The target was the short-chain specific acyl-CoA dehydrogenase of an uncultured Acetatifactor sp.

Target sequence: MKYTTERVQFGKRISQFQNTQFQLADMQAKVDAARLLIYRAAQAKQDHEPFGHYAAMAKLFASEVASDVTRRTLQLVGGYGYTREYPFERMMRDAKITEIYEGTSEVQRMVIAGWMGVK

Starting minibinder sequence: GVRVTLRRNDDGDPVVTITFEDEDGNEDTQTWNPDRDSEEELIDFLRRQFRRNPVLGLLALANLLLVAVQLLFADEPRATIRVPRVVQAVQNQ

Backbone model:
Amino acid sequence: MKYTTERVQFGKRISQFQNTQFQLADMQAKVDAARLLIYRAAQAKQDHEPFGHYAAMAKLFASEVASDVTRRTLQLVGGYGYTREYPFERMMRDAKITEIYEGTSEVQRMVIAGWMGVK
Amino acid sequence: GVRVTLRRNDDGDPVVTITFEDEDGNEDTQTWNPDRDSEEELIDFLRRQFRRNPVLGLLALANLLLVAVQLLFADEPRATIRVPRVVQAVQNQ
Repeated sequence: MKYTTERVQFGKRISQFQNTQFQLADMQAKVDAARLLIYRAAQAKQDHEPFGHYAAMAKLFASEVASDVTRRTLQLVGGYGYTREYPFERMMRDAKITEIYEGTSEVQRMVIAGWMGVK
Repeated sequence: GVRVTLRRNDDGDPVVTITFEDEDGNEDTQTWNPDRDSEEELIDFLRRQFRRNPVLGLLALANLLLVAVQLLFADEPRATIRVPRVVQAVQNQ
């Protein structure tokens, strides 16, 4: 049996949504920043300019952002999963499994497997 | 859930595939060949998914960052700079 939180107090529910909105906005800003660093490195590479230091910065920051976003989204999912009766739980389990196995490393492994691709 | 993969097609082009699956099992998929396609269709697809489920959208964007890094290094014969790291997997100096 499970308990639903359908009778969650109005004030608590609003506070959870506002906190979630702030976290989503913060994570989106970090993702956008990482994307811009990657684009700068890609532009320099495309222009045949020295790009290695840009690529190294982009890799470092994007890896940190990906790890942070993955962890924080999985934590937010735990709250959502308990307050909603949706197959959201299946999606959340898939993401949790990714963090449980490797976190950012599982994402990288998935990319590497796709890159080696054929494998 | 959301799945992001990078593969090479029969012509050797990199192809990114992103699939979102809703609670009913319906899948919505976008492919993107960075060598031939613009990013606009991919971005529009991701905006739609983000409005539907911002948490999965962010997870997909995080995965795409890692794919983009892989694509950034894909055609380089070797890295000539030392990448900073917390754990030394030294490799290419």

All structures and binding effects described here were predicted by computation, and none was measured.

The first mutant of the binder, Leu56Met+Ala62Trp, was predicted to be deleterious. In helix 2, Leu56 had made no consistent contact, while Ala62 had rested against target Ala66 and Val69. The mutant could not be placed reliably, perhaps because tryptophan overfilled a space suited to a methyl group, and the starting design remained the incumbent.

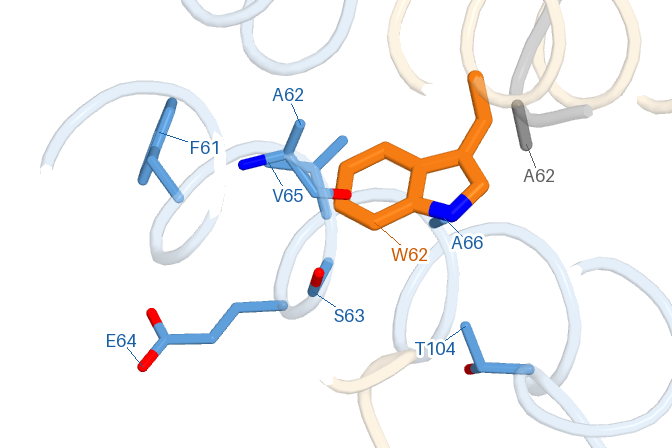
Ala62Trp overlaid on the earlier pose near target Ala62, Val65 and Ala66, with the old side chain gray, the new one orange and target residues blue. Throughout, dashed lines are the polar contacts of just the one model drawn; the text counts only contacts that most of the models share.

Predicted affinity also fell with Leu56Arg+Ile81Phe. Neither original residue, in helices 2 and 3 respectively, had touched the target steadily, and the mutant had no dependable pose, so the contacts left the loss unexplained.

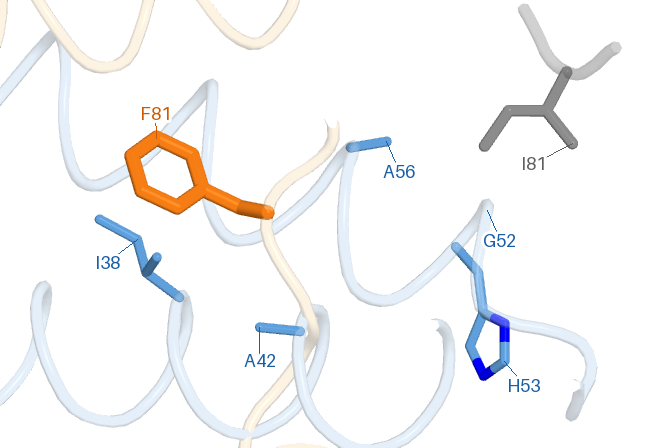
Ile81Phe overlaid on the earlier pose near target Ile38, Ala42 and His53.

Gly1Arg+Phe73Trp was likewise predicted to be deleterious. Gly1 in strand 1 had only grazed target Asp94, whereas Phe73 in helix 2 had lain against target Ala55 and Lys59. The larger ring may have fitted poorly, but the modelled complex was too uncertain to tell.

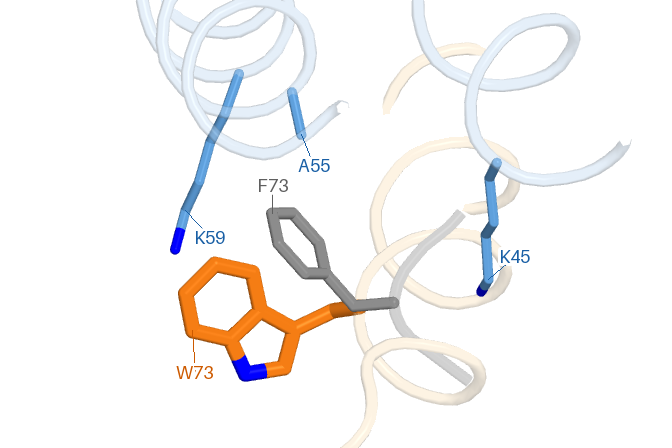
Phe73Trp overlaid on the earlier pose beside target Lys45, Ala55 and Lys59.

With Val55Ala+Gln91Leu, predicted affinity rose sharply. The binder adopted a different pose, in which Ala55 of helix 2 made a backbone hydrogen bond to target Thr73, where valine had packed. In helix 3, Leu91 met target Gln28 and Asp32, whereas glutamine had lacked a steady partner. A smaller side chain at one site and a more hydrophobic one at the other may together have reseated the helices. This mutant became the incumbent.

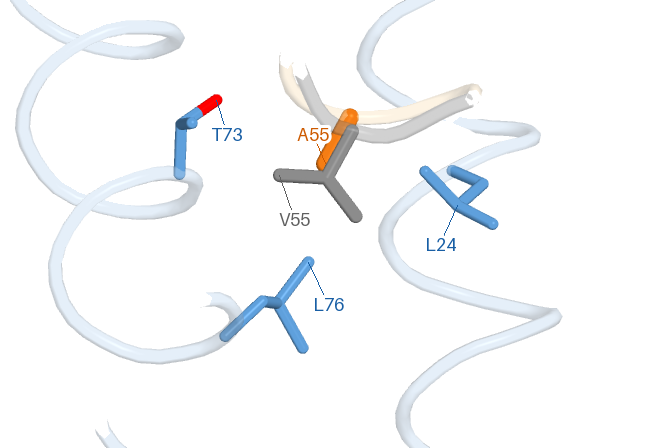
Val55Ala near target Leu24, Thr73 and Leu76, with the old binder overlaid on the new pose.

Leu66Met+Gln88Leu lowered predicted affinity relative to the new incumbent. Met66 in helix 2 kept leucine's contacts with target Ala62 and Ala66 and added Ser63, while position 88 in helix 3 stayed against target Arg35. Elsewhere, binder Leu72 lost its packing against target Lys45, which may have outweighed the added contact.

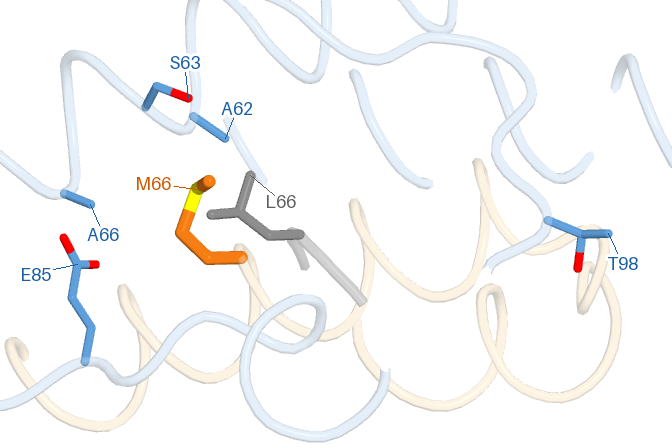
Leu66Met beside target Ala62, Ser63 and Ala66.

Leu65Ile+Gln70Tyr, both in helix 2, was predicted to be strongly deleterious. Leu65 had nestled among target Val31, Ala34, Arg35 and Ile38, and Gln70 had just brushed target Tyr101. No credible pose emerged. Isoleucine branches close to the backbone and may have spoiled that fit, although the bulky tyrosine could also have been responsible.

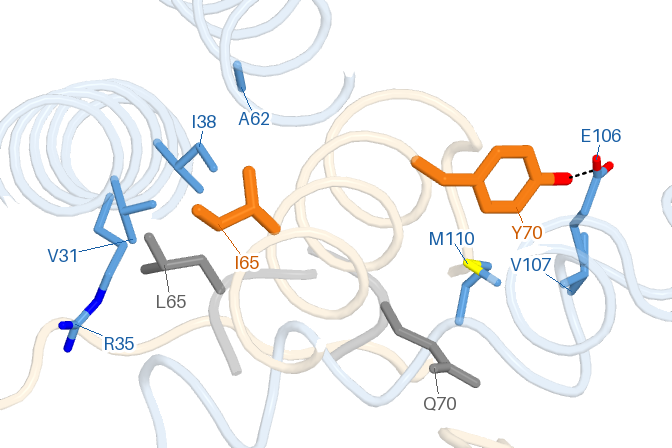
Leu65Ile+Gln70Tyr with target Val31, Arg35, Ile38, Val107 and Met110.

Phe73Glu+Pro77Val was predicted to be beneficial. Glu73 gave up the ring's contact with target Ala55 but still lay along Lys59, now forming a salt bridge with it. Val77 in helix 3 kept proline's contact with target Lys45 and also reached Gln46. Charge pairing and broader packing plausibly offset the contacts lost between binder Leu59 and target Thr73 and between binder Ile81 and target Gln43. Both swaps were carried forward.

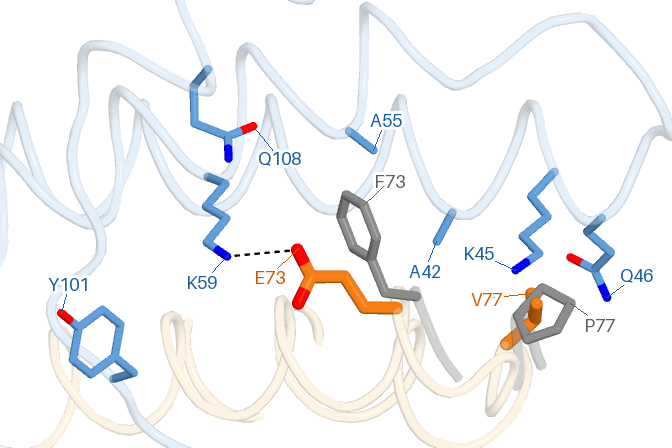
Phe73Glu+Pro77Val with target Lys45, Gln46, Ala55 and Lys59.

Predicted affinity fell steeply with Gln70Arg+Leu72Trp. Arg70 leaned on target Ile100 in place of glutamine's faint contact with Tyr101. Leu72 in helix 2 had fitted among target Ala41, Ala42, Lys45 and Ala55; tryptophan kept these and added Phe51, but lost the backbone hydrogen bond to Lys45. The pose shifted, and binder Leu59 regained target Thr73 while binder Val69 left target Ile38. The large ring may have wedged the helix out of position.

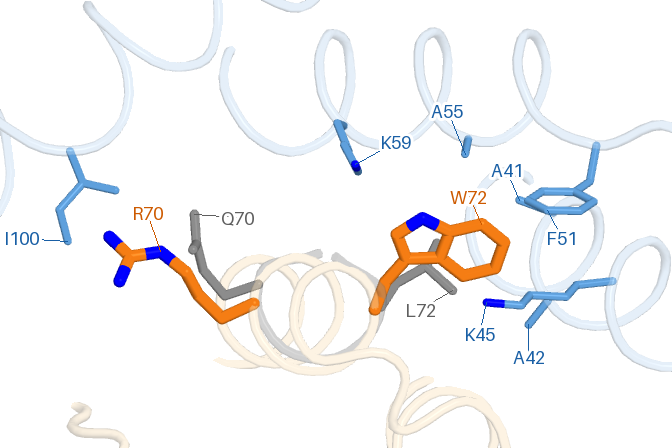
Gln70Arg+Leu72Trp with target Ala41, Ala42, Lys45, Phe51 and Ile100.

Leu72Met+Leu91Lys was also predicted to be highly deleterious. It replaced one leucine in the alanine-lined hollow by target Lys45 and another against target Gln28 and Asp32, and left no trustworthy pose. Lysine might have paired with that aspartate, but two more flexible side chains apparently could not stand in for the leucines' packing.

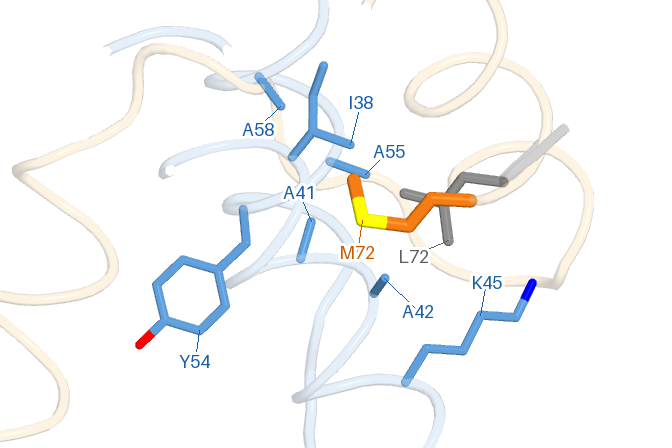
Leu72Met overlaid on the earlier pose among target Ala41, Ala42, Lys45 and Ala55.

Phe50Lys+Ile81Phe raised predicted affinity and became the incumbent. In helix 1, Lys50 hydrogen-bonded to target Gln28, which phenylalanine had scarcely reached. Phe81 extended isoleucine's packing from target Tyr39 and Ala42 to Gln43 and Gln46, and in the shifted pose binder Leu91 gained target Val31. Ile81Phe had earlier accompanied a predicted loss alongside Leu56Arg, so its value may have depended on the partner swap or on helix 3 already lying against the target.

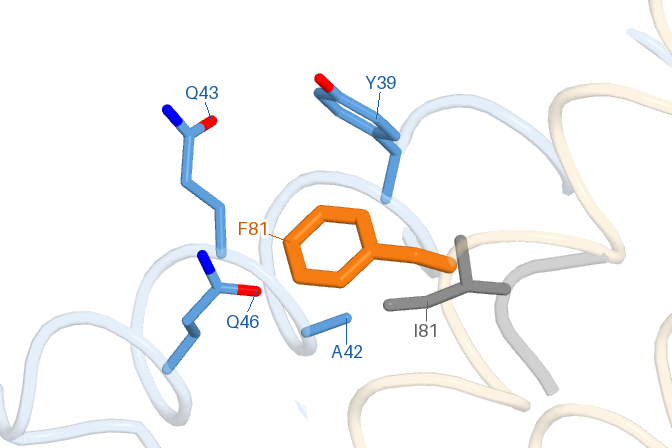
Ile81Phe beside target Tyr39, Ala42, Gln43 and Gln46.

A large fall in predicted affinity followed Leu58Gly+Leu66Ile. Leu58 in helix 2 had covered target Met27 and Gln28, whereas glycine only skimmed Val31 and Val69 of the target. Ile66 retained target Ala62, Ser63 and Ala66 and added Tyr101. The likelier cause was glycine, which removes hydrophobic surface and tends to loosen helices, though the swaps were not separated.

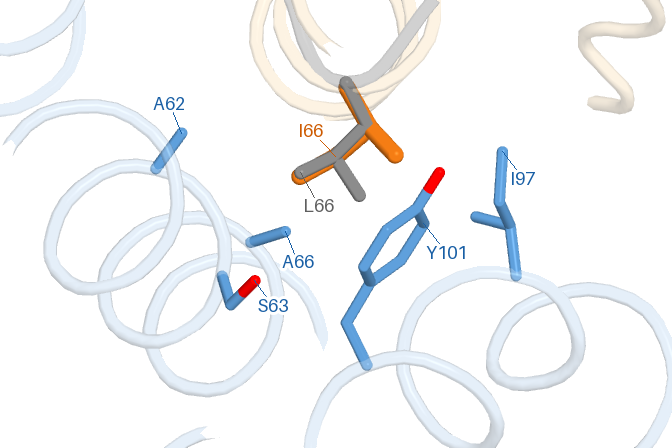
Leu66Ile with target Ala62, Ser63, Ala66 and Tyr101.

Val69Arg+Leu72Ile was predicted to be deleterious. Val69 in helix 2 had touched target Ile38 and Lys59; arginine lost the former and brought a positive charge close to the latter. Ile72 kept the backbone hydrogen bond to target Lys45 but packed against Phe51 instead of filling leucine's hollow. Repulsion and poorer fit probably outweighed a new contact between binder Pro84 and target Ile38.

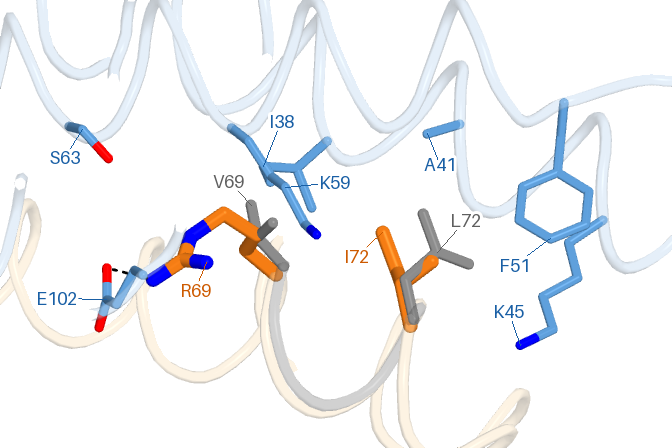
Val69Arg+Leu72Ile with target Ile38, Lys45, Phe51 and Lys59.

Glu23Gln+Pro54Leu greatly reduced predicted affinity. Loop position 23 had no lasting contact before or after, and position 54 in helix 2 met target Leu24 in both designs. The overall pose changed, however. These contacts did not explain the loss, although proline's rigidity may have helped set the start of the helix.

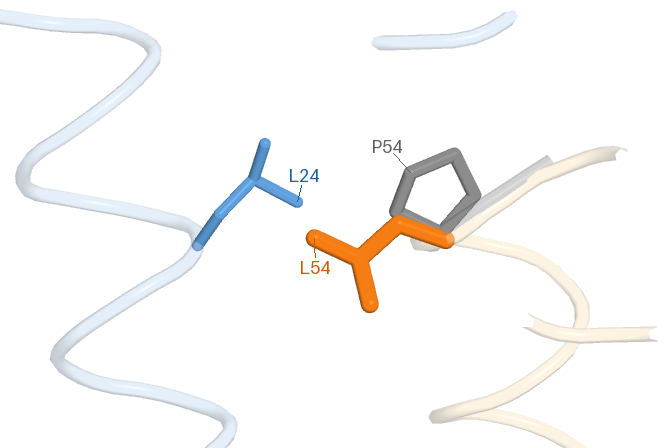
Pro54Leu beside target Leu24.

Glu21Pro+Gly25Asn was predicted to be neutral, and the incumbent stayed. Glu21 in strand 2 had packed against target Arg90 and formed a salt bridge with it, whereas proline only brushed that arginine and Tyr86. Position 25 in strand 3 remained without a steady partner. That salt bridge therefore seemed dispensable.

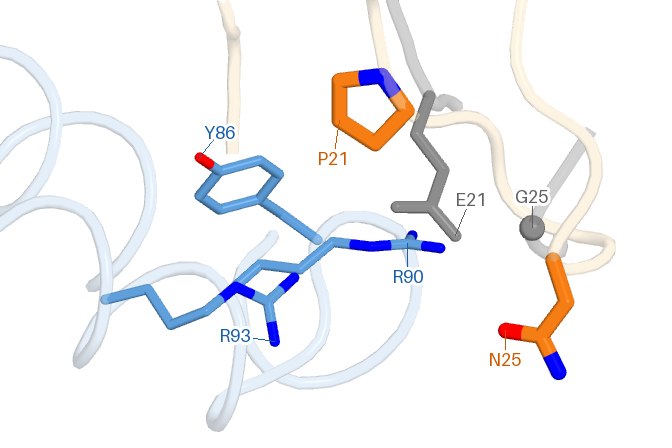
Glu21Pro+Gly25Asn with target Tyr86, Arg90 and Arg93.

Predicted affinity was about the same with Gly25Ala+Leu56Ile, which was not kept. Ala25, like glycine, did not engage the target, and Ile56 firmed up a marginal contact with target Thr73, apparently adding too little to matter.

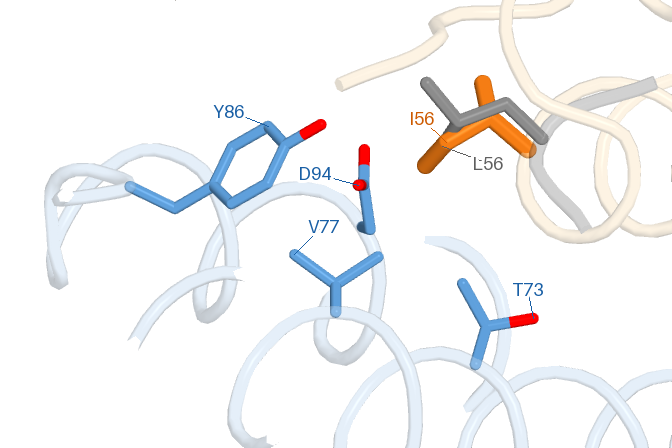
Leu56Ile near target Thr73, Val77 and Tyr86.

The loop swaps Asn53Gln+Asp75Asn were also predicted to be neutral and were set aside. Position 53 made no regular contact in either form. Asn75 replaced aspartate's salt bridge to target Lys45 with a hydrogen bond, suggesting that an uncharged polar partner sufficed there.

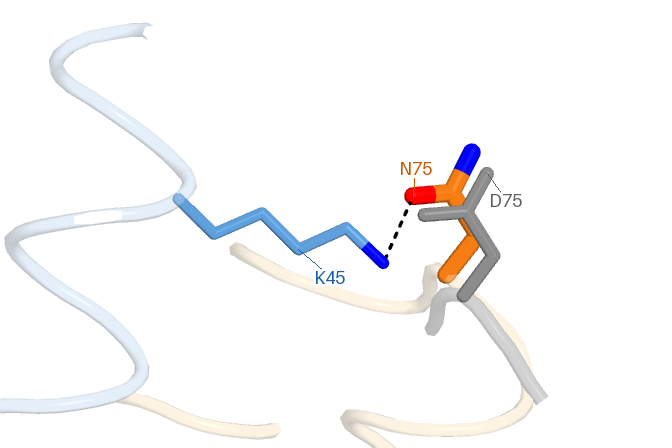
Asp75Asn beside target Lys45.

The best design overall was thus Phe50Lys+Val55Ala+Phe73Glu+Pro77Val+Ile81Phe+Gln91Leu, with a confidently modelled interface and a predicted affinity far above that of the start.

Final sequence: GVRVTLRRNDDGDPVVTITFEDEDGNEDTQTWNPDRDSEEELIDFLRRQKRRNPALGLLALANLLLVAVQLLEADEVRATFRVPRVVQAVLNQ

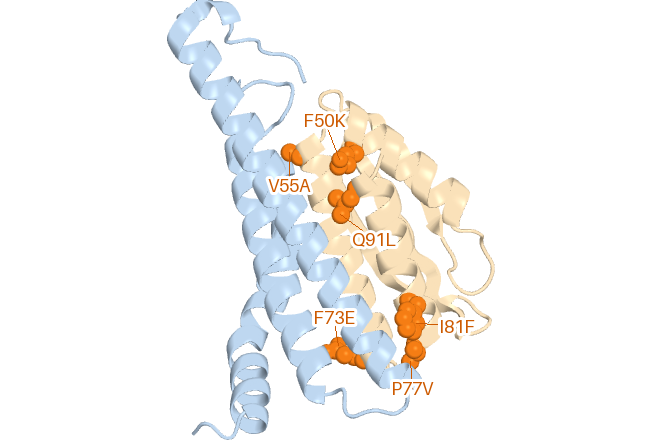
The whole final complex, with the target pale blue, the binder pale orange and side chains that differ from the start as orange spheres.

The predictions favored a binder that laid helices 2 and 3 across the target's helical, alanine-rich face. Helix 2 carried a largely aliphatic core: Leu58 on target Met27 and Gln28, Leu65 between target Val31 and Ile38, Leu66 over target Ala62, Ser63 and Ala66, Val69 on target Ile38 and Lys59, and Leu72 in the hollow by target Lys45. Small alanines at binder positions 55 and 62 completed this surface. Helix 3 added hydrophobic cover, with Val77 by target Lys45 and Gln46, Phe81 spanning target Tyr39 to Gln46, and Leu91 on target Gln28, Val31 and Asp32. Around this core the models favored complementary polar partners: Glu73 for target Lys59, Lys50 for target Gln28, and either aspartate or asparagine at position 75 for target Lys45.

The predictions disfavored mutants with tryptophan at binder position 62 or 73, glycine at 58, a positive charge at 69 beside target Lys59, or any of the replacements tried for binder Pro54, Leu65, Leu66, Gln70 and Leu72. Because every swap came with a partner, these preferences remained inferences about individual positions. Taken together, they favored preserving the leucine-rich core and extending packing and polar pairing around it.